# Mutating a minibinder against a Sedimentibacter anti-sigma regulatory factor

The chemical problem at this site is that greasy and charged side chains sit side by side. The target, an anti-sigma regulatory factor (Ser/Thr protein kinase) from Sedimentibacter, offers a largely helical surface where aromatic and aliphatic groups lie among lysines, arginine and glutamate. A binder has to cover the nonpolar parts without stranding a charge away from water or a partner.

Target sequence: MTENFLKRYSFNIAANDFINAGKASSAIKGNLKSMGINAHIVRRIAIISYEAEINIVIHSLGGQLHCDLYHDRIVITSNDVGPGINDIEMAMTEGFSTAPESVRELGFGAGMGLPNMKKYSDDFKITSGSNGTEIVITIFL

Starting binder, 64 residues: MTFEEVAEEFERLAREFEGIESEDARDMLAALREARSYLAAGVSEDWVVRYLASRYEFYAKLMD

Computed backbone of the complex, before any changes:
């Protein structure tokens, strides 16, 4: 198997949506558990996916969370639209979420759970710019 | 619930984790410090309570 995943779970995560916060990570946990993935690996993924999910809720204008299963690994991908040099224009047109602007401006690094995501991962990659953040986490089976 | 009420429940749960998984307890206390920093920065109490309640529910379910 080269680069094709066996299964993909995808979730749209709305900014400031605390009613639904945690549902994506819970669904990922349940799906992997039902597939017989080792309990210690499932626990690591549950923590990583929750931190990524809550990061989108509190530090962005919204985004997506993906869980890709391969024969030898699981890859968690988080993509968000967040504040940057000119993100005010985007926030004014889309982002009438109830999220306080001051929380978004506390920004990348403050309360994003990066230490937890990295601590529980086998590989951790992050790309962040004026338009948003992408996090790609790998856990070997 | 007030922030103090949610924070007390959160600290109680963190104490339970301390006996089981000390890294989880440490992570919980960091999240509580983060929540307090949001209050200090002027974020509304209602928003911060909702944030901390979400993390509480996650850790409570993680203990299953």
């Amino acid at each position: 198997m080269t680069e094709n995943f066996l299964k993909r779970y995808s979730f749209n995560i709305a900014a400031n949506d605390f009613i639904n916060a945690g549902k994506a990570s819970s669904a990922i946990k349940g799906n992997l558990k039902s597939m017989g993935i080792n309990a210690h690996i499932v626990r690591r993924i549950a923590i990583i996916s929750y931190e990524a999910e809550i990061n989108i809720v509190i530090h962005s204008l919204g985004g997506q969370l993906h869980c890709d299963l391969y024969h030898d690994r699981i890859v968690i991908t988080s993509n968000d639209v967040g504040p940057g040099i000119n993100d005010i224009e985007m926030a004014m047109t889309e982002g009438f979420s109830t999220a306080p602007e001051s929380v978004r401006e506390l920004g990348f690094g403050a309360g994003m759970g990066l230490p937890n995501m990295k601590k529980y991962s086998d590989d951790f990659k992050i790309t962040s710019g004026s338009n948003g953040t992408e996090i790609v986490i790998t856990i070997f089976l | 619930m007030t922030f103090e009420e949610v924070a007390e429940e959160f600290e109680r749960l963190a104490r339970e984790f301390e006996g089981i998984e000390s890294e989880d307890a440490r992570d919980m206390l960091a999240a509580l410090r983060e929540a307090r920093s949001y209050l200090a920065a002027g974020v509304s109490e209602d928003w911060v309570v909702r944030y901390l309640a979400s993390r509480y529910e996650f850790y409570a379910k993680l203990m299953d």

Initially, the binder's third helix lies against target Phe18, Ile47, Tyr50, Ile54 and Ile58, while its second forms salt bridges with target Arg43 and Lys119. All structures and outcomes here come from computation, with no affinity measured. Each round mutates the current lead, the best design so far, and is compared with it.

## Round 1: D27F+S54D+L62M

D27F+S54D+L62M is expected to be a much weaker binder, and no reliable pose emerges. In the lead, binder Asp27 pairs with target Lys119, Ser54 hydrogen-bonds to target Tyr50, and Leu62 rests on target Arg43 and Ile47. Phenylalanine cannot form that salt bridge, and aspartate brings a charge next to an aromatic ring, but the three effects cannot be separated.

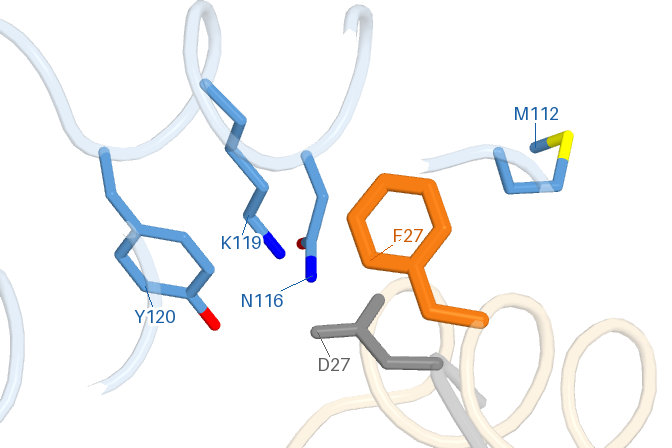
D27F near target Asn116, Lys119 and Tyr120, with the old side chain gray, the new one orange and target residues blue. Each close-up shows one of several predicted models, with close polar atoms joined by dashes; only those that persist from model to model count as bonds in the text.

## Round 2: W47Y+R55K+K61N

The predicted effect of W47Y+R55K+K61N is negative. On the binder's third helix, Tyr47 retains tryptophan's contacts with target Asn16 and Phe18 but loses Ile58, Pro100 and Val103. Binder Lys55 preserves arginine's interactions, and Asn61 makes a backbone hydrogen bond with target Lys29, previously only grazed. The pose shifts, and binder Leu62 leaves target Arg43. The smaller ring is a plausible cause, though it is not tested alone.

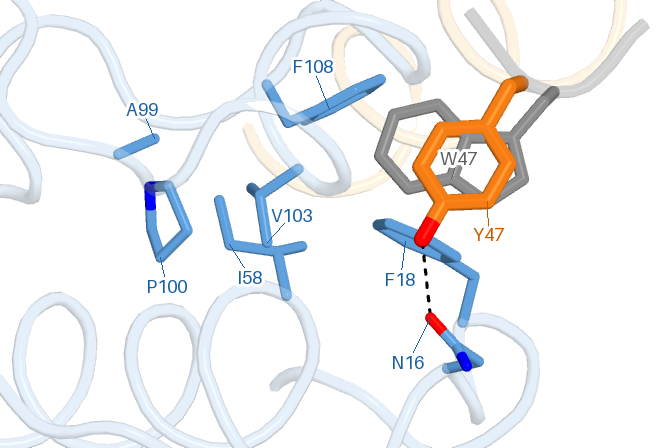
W47Y with target Asn16, Phe18, Ile58, Pro100 and Val103.

## Round 3: D24P+S54R+R55H

With D24P+S54R+R55H, the design is expected to be a weaker binder. Its placement is too uncertain to read contacts from. The mutations replace the binder's salt-bridge partners for target Arg43 (Asp24) and Glu51 (Arg55), and put a long cation where a small serine meets target Tyr50. Proline may also disturb the second helix.

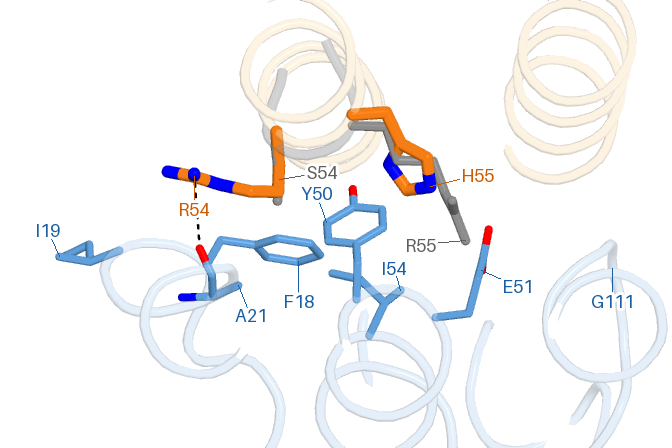
S54R and R55H near target Tyr50, Glu51 and Ile54.

## Round 4: D24S+D27Y+E34R

D24S+D27Y+E34R has a strongly negative predicted effect, leaving no dependable pose. The binder's second helix loses three acids, which had paired with target Arg43, paired with Lys119 and packed against Gly111, respectively. Such a swing in charge could be costly beside basic target residues, but no single mutation can be blamed.

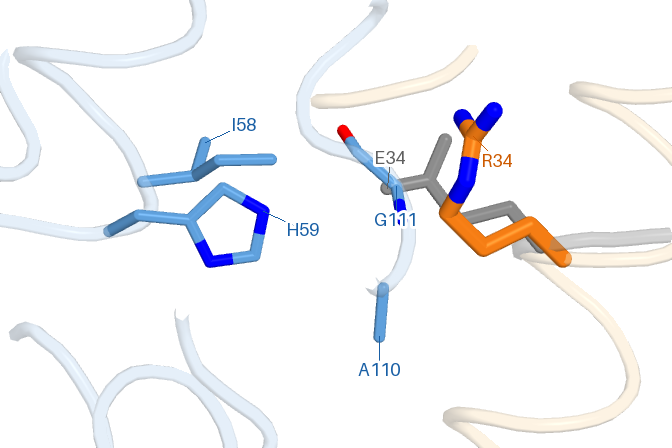
E34R, overlaid on the earlier design's pose, near target His59, Ala110 and Gly111.

## Round 5: E34L

E34L alone is expected to make a much weaker binder. Binder Glu34 sits against target Gly111, and with leucine there the complex has no trustworthy arrangement. That modest contact does not explain so large a loss. Glutamate's charge or its unbranched stem may matter.

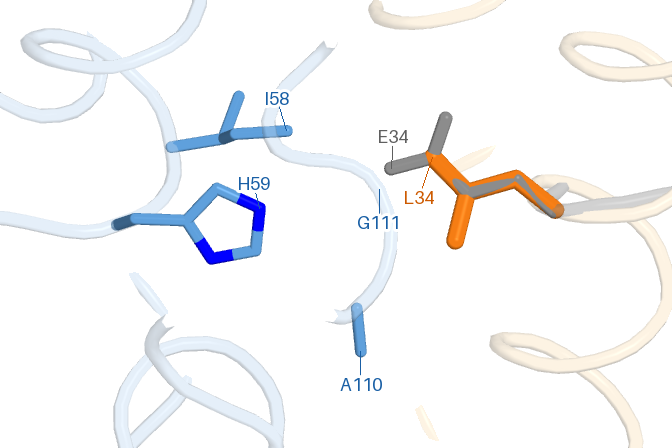
E34L, superimposed on the earlier pose, beside target Ile58, His59 and Gly111.

## Round 6: E34K+Y51E+Y59M

For E34K+Y51E+Y59M, the predicted effect is sharply negative, again without a settled pose. Besides reversing the charge facing target Gly111, it puts an acid where binder Tyr51 covers target Phe18, Ile54 and Ile58, a poor chemical match for that nonpolar patch. Binder Tyr59 has no consistent target contact to lose. Either of the first two mutations could account for the result.

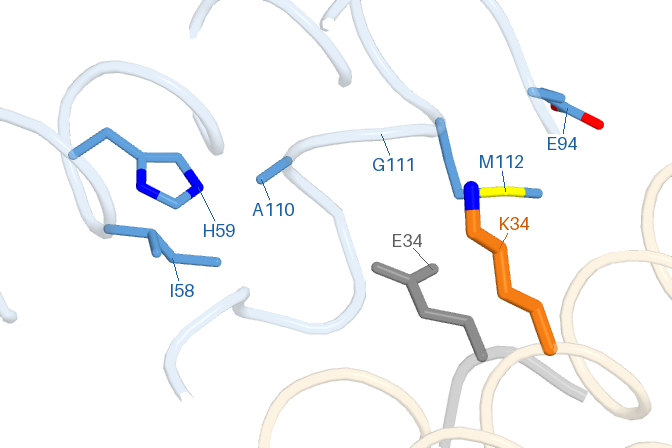
E34K near target His59, Glu94, Gly111 and Met112.

## Round 7: F58S

F58S is expected to be a far weaker binder. Binder Phe58, on the third helix, lies across target Ala46, Ile47 and Tyr50, whereas the serine variant cannot be placed with confidence. A small hydroxyl side chain probably leaves this hydrophobic surface uncovered.

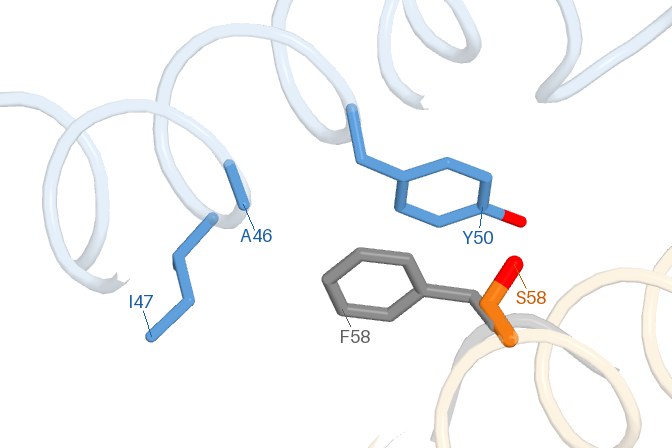
F58S, laid onto the earlier pose, facing target Ala46, Ile47 and Tyr50.

## Round 8: Y38W

The predicted effect of Y38W is positive, and it becomes the current lead. Binder Tyr38, on the second helix, packs against target Val103 and Leu106, while tryptophan only brushes Ile58 and Val103. A larger, more hydrophobic ring seems reasonable for these aliphatic neighbors, but the contacts themselves do not explain the gain.

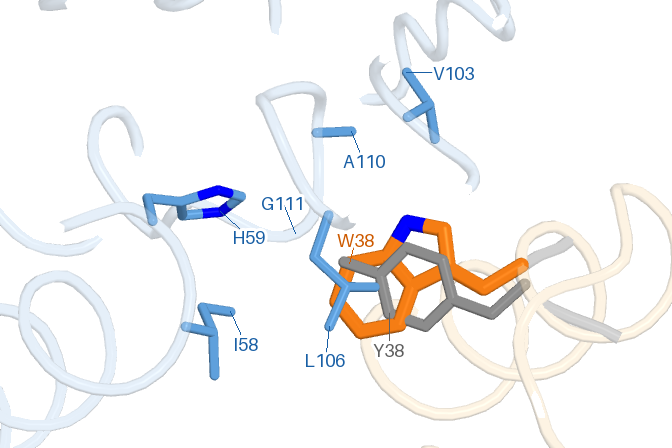
Y38W with target Ile58, Val103 and Leu106.

## Round 9: E21D+R50K+M63L

E21D+R50K+M63L is expected to be a weaker binder than the Trp38 lead. In a binder loop, Asp21 forms a salt bridge with target Arg43, where glutamate had simply packed. Binder Lys50 lies on target Phe18 as arginine did, and position 63 stays out of steady contact. Binder Lys61 loses its backbone hydrogen bond to target Lys29, which may offset the new ion pair.

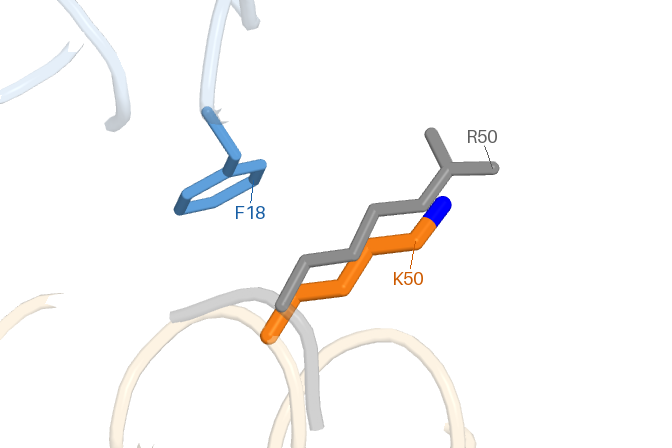
R50K beside target Phe18.

## Round 10: E21D

On its own, E21D has a negative predicted effect. The shorter binder acid again trades packing on target Arg43 for a salt bridge, and binder Val43 gains contact with target Val103. These changes do not account for the decline. An exposed salt bridge competes with water, so adding one need not help.

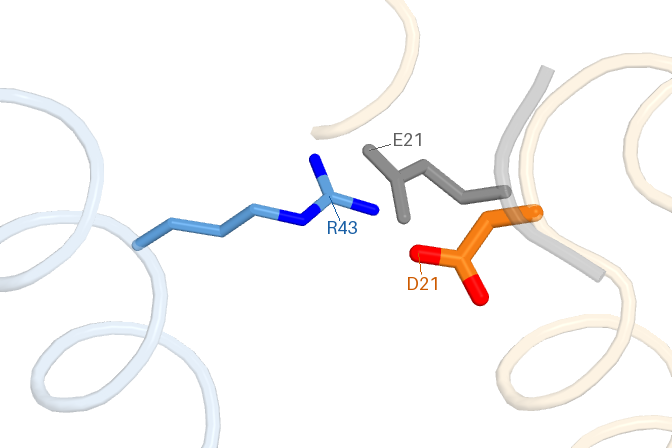
E21D next to target Arg43.

## Round 11: A41S+R50M+L62W

A41S+R50M+L62W is expected to give a much weaker binder, with no convincing pose. Binder Ala41 has no regular target contact, Arg50 rests on target Phe18, and Leu62 fits against target Arg43 and Ile47. Tryptophan may be too bulky for leucine's place, though losing the charge at position 50 could also contribute.

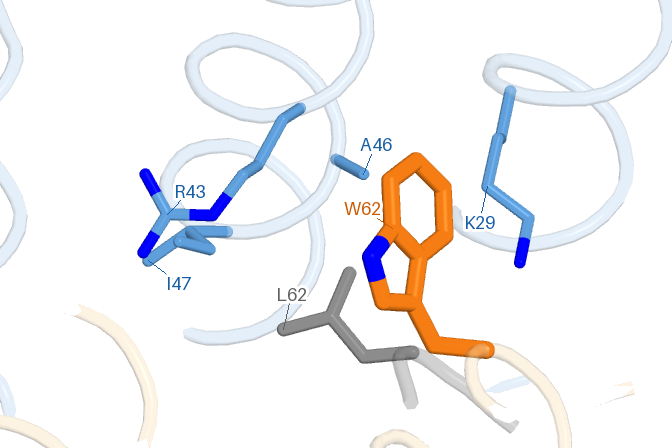
L62W among target Lys29, Arg43, Ala46 and Ile47.

## Round 12: M63L

The predicted effect of M63L is essentially neutral, so the lead stays. Neither side chain at this position in the binder's tail touches the target consistently, which fits the result. Neighboring binder Leu62 loses its packing on target Arg43 at no evident cost.

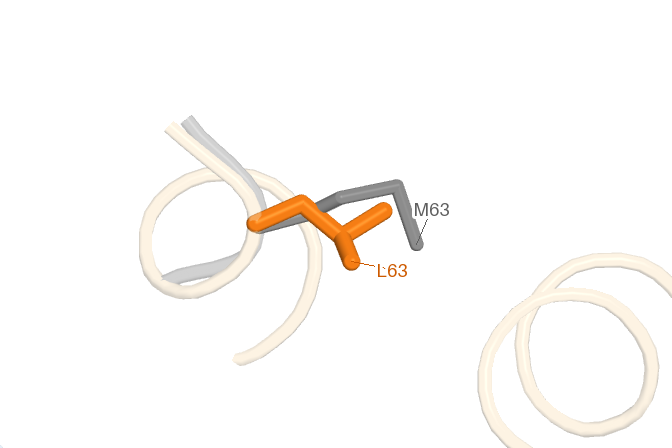
M63L, with no target residue close enough to draw.

## Round 13: E21D+D24V+R50K

E21D+D24V+R50K is expected to be a much stronger binder, and all three mutations join Trp38 in the current lead. Binder Asp21 pairs with target Arg43, while position 24 gives up its salt bridge to that arginine and, as valine, lightly touches target Ile47 and Tyr120. Binder Lys50 stays on target Phe18, and Ala30 gains packing on target Met112.

One reading is that Asp21 takes over the charge pairing, freeing position 24 to offer a nonpolar group to nonpolar neighbors. That would fit the losses in rounds 9 and 10, where both aspartates share Arg43. D24V is not tested alone, however, so the credit belongs to the combination.

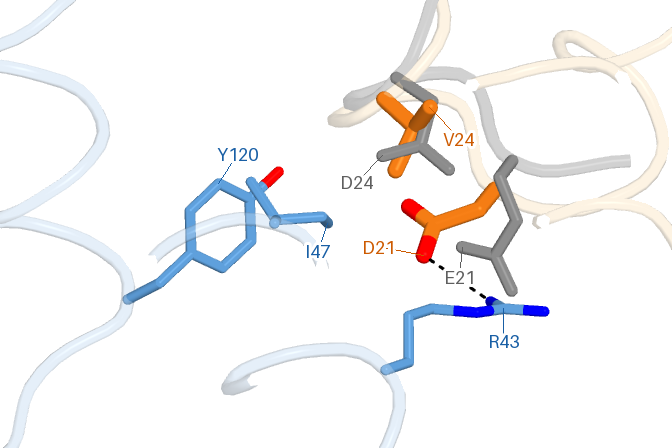
D24V and E21D with target Arg43, Ile47 and Tyr120.

## Round 14: E23L

With E23L, the predicted effect is strongly negative. Binder Glu23, early in the second helix, packs against target Lys119 and Tyr120 and forms a salt bridge with the lysine. Leucine manages only a glancing contact with Tyr120. Glutamate probably suits this spot because it supplies both a carbon stem for packing and a charged tip.

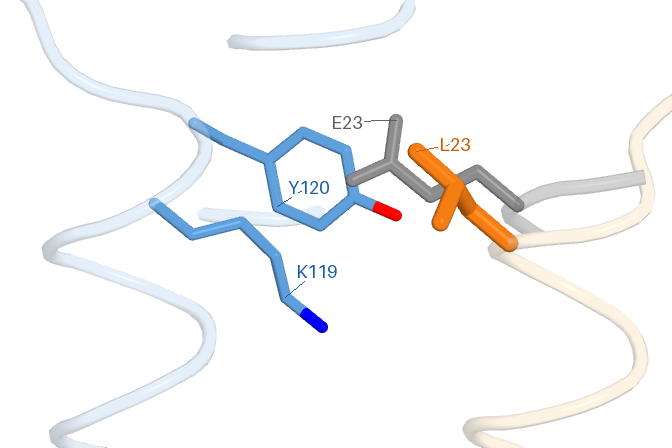
E23L facing target Lys119 and Tyr120.

## Round 15: R55S

R55S is expected to produce a far weaker binder. Binder Ser55 keeps the backbone hydrogen bond and packing with target Tyr50, but arginine's salt bridge to target Glu51 disappears. That ion pair likely matters here, since the other contacts survive. Lysine preserved it in round 2, although the accompanying mutations obscure whether it is an equal substitute.

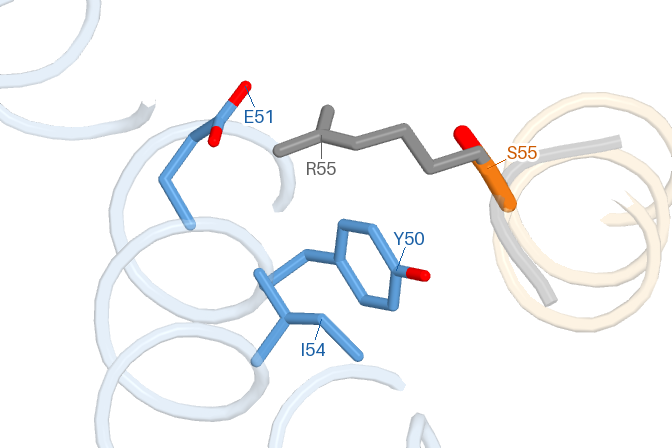
R55S near target Tyr50, Glu51 and Ile54.

## Round 16: M63L

In this background, M63L has a positive predicted effect and is carried forward. Binder Met63 has no steady contact, while leucine grazes target Lys29 and Arg43. Binder Leu62 and Asp64 gain backbone hydrogen bonds with target Lys29 and Lys33, respectively, and binder Asp27 now packs on target Tyr120. The benefit appears indirect, perhaps from a better-seated tail. The same mutation was neutral in round 12, so its value seems to depend on the surrounding sequence.

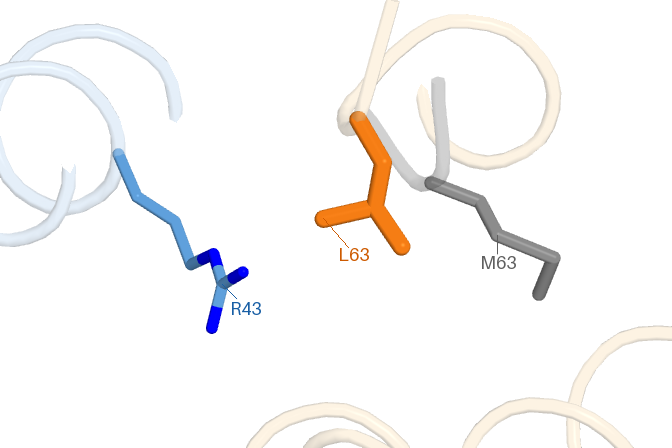
M63L near target Arg43.

## Round 17: F58Y

F58Y is expected to be a much weaker binder. The binder's new hydroxyl hydrogen-bonds to the backbone of target Ala46, but the ring stops packing on Ala46 and Ile47, keeping only Tyr50. Binder Leu62 loses its contacts with target Lys29 and Arg43, and Asp27 its packing on target Tyr120, although binder Asp21 gains packing on Arg43. Accommodating the hydroxyl probably displaces the ring. Together with F58S, this suggests a preference for a large, wholly nonpolar side chain.

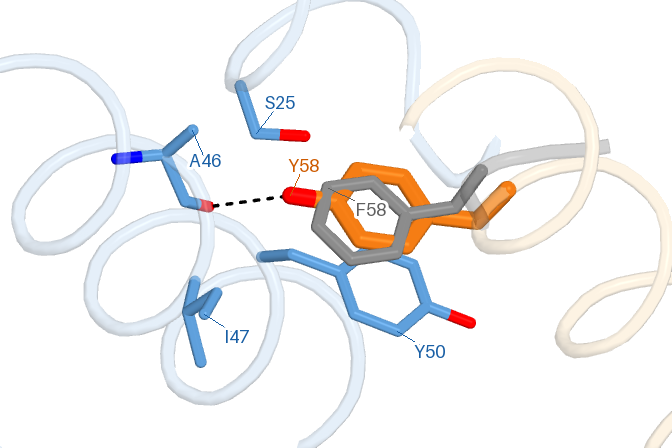
F58Y with target Ser25, Ala46, Ile47 and Tyr50.

## What this target wants from a binder

The best design overall is the round 16 lead, E21D+D24V+Y38W+R50K+M63L. It has a confidently modelled interface and is expected to be a much stronger binder than the start.

Final sequence: MTFEEVAEEFERLAREFEGIDSEVARDMLAALREARSWLAAGVSEDWVVKYLASRYEFYAKLLD

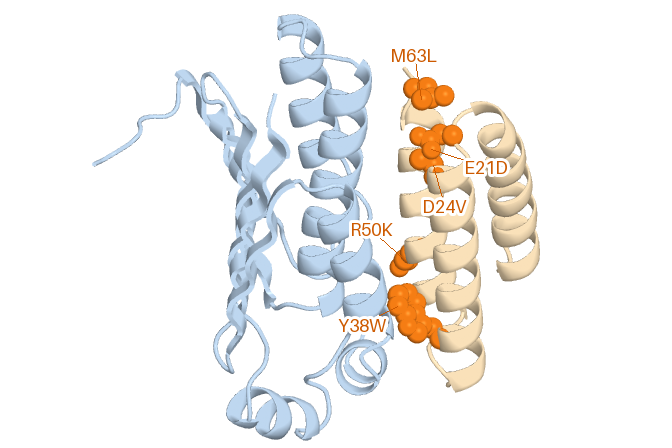
The final complex, with the target pale blue, the binder pale orange and side chains that differ from the start as orange spheres.

The predictions favor an aromatic core on the binder's third helix. Phe58 covers target Ala46, Ile47 and Tyr50, while binder Trp47 and Tyr51 cover target Phe18 and Ile58. Support is clearest for Phe58, as the other two change only in combinations. Binder Ser54 and Leu62 complete this face with a hydrogen bond and aliphatic packing, and tryptophan is preferred to tyrosine at binder position 38, near target Val103.

Around that core, they favor specific charge pairs: binder Arg55 with target Glu51, and binder Glu23 and Asp27 with target Lys119. Binder Asp21 opposite target Arg43 is favored in company with binder Val24 and Lys50, and Leu63 helps in that background.

The predictions argue against serine or tyrosine at binder position 58, stripping the charge from 23 or 55, and replacing Glu34, although the reason for that last sensitivity is unclear. They also caution against judging a mutation by a new polar contact, since both E21D alone and F58Y add one and are expected to be weaker binders.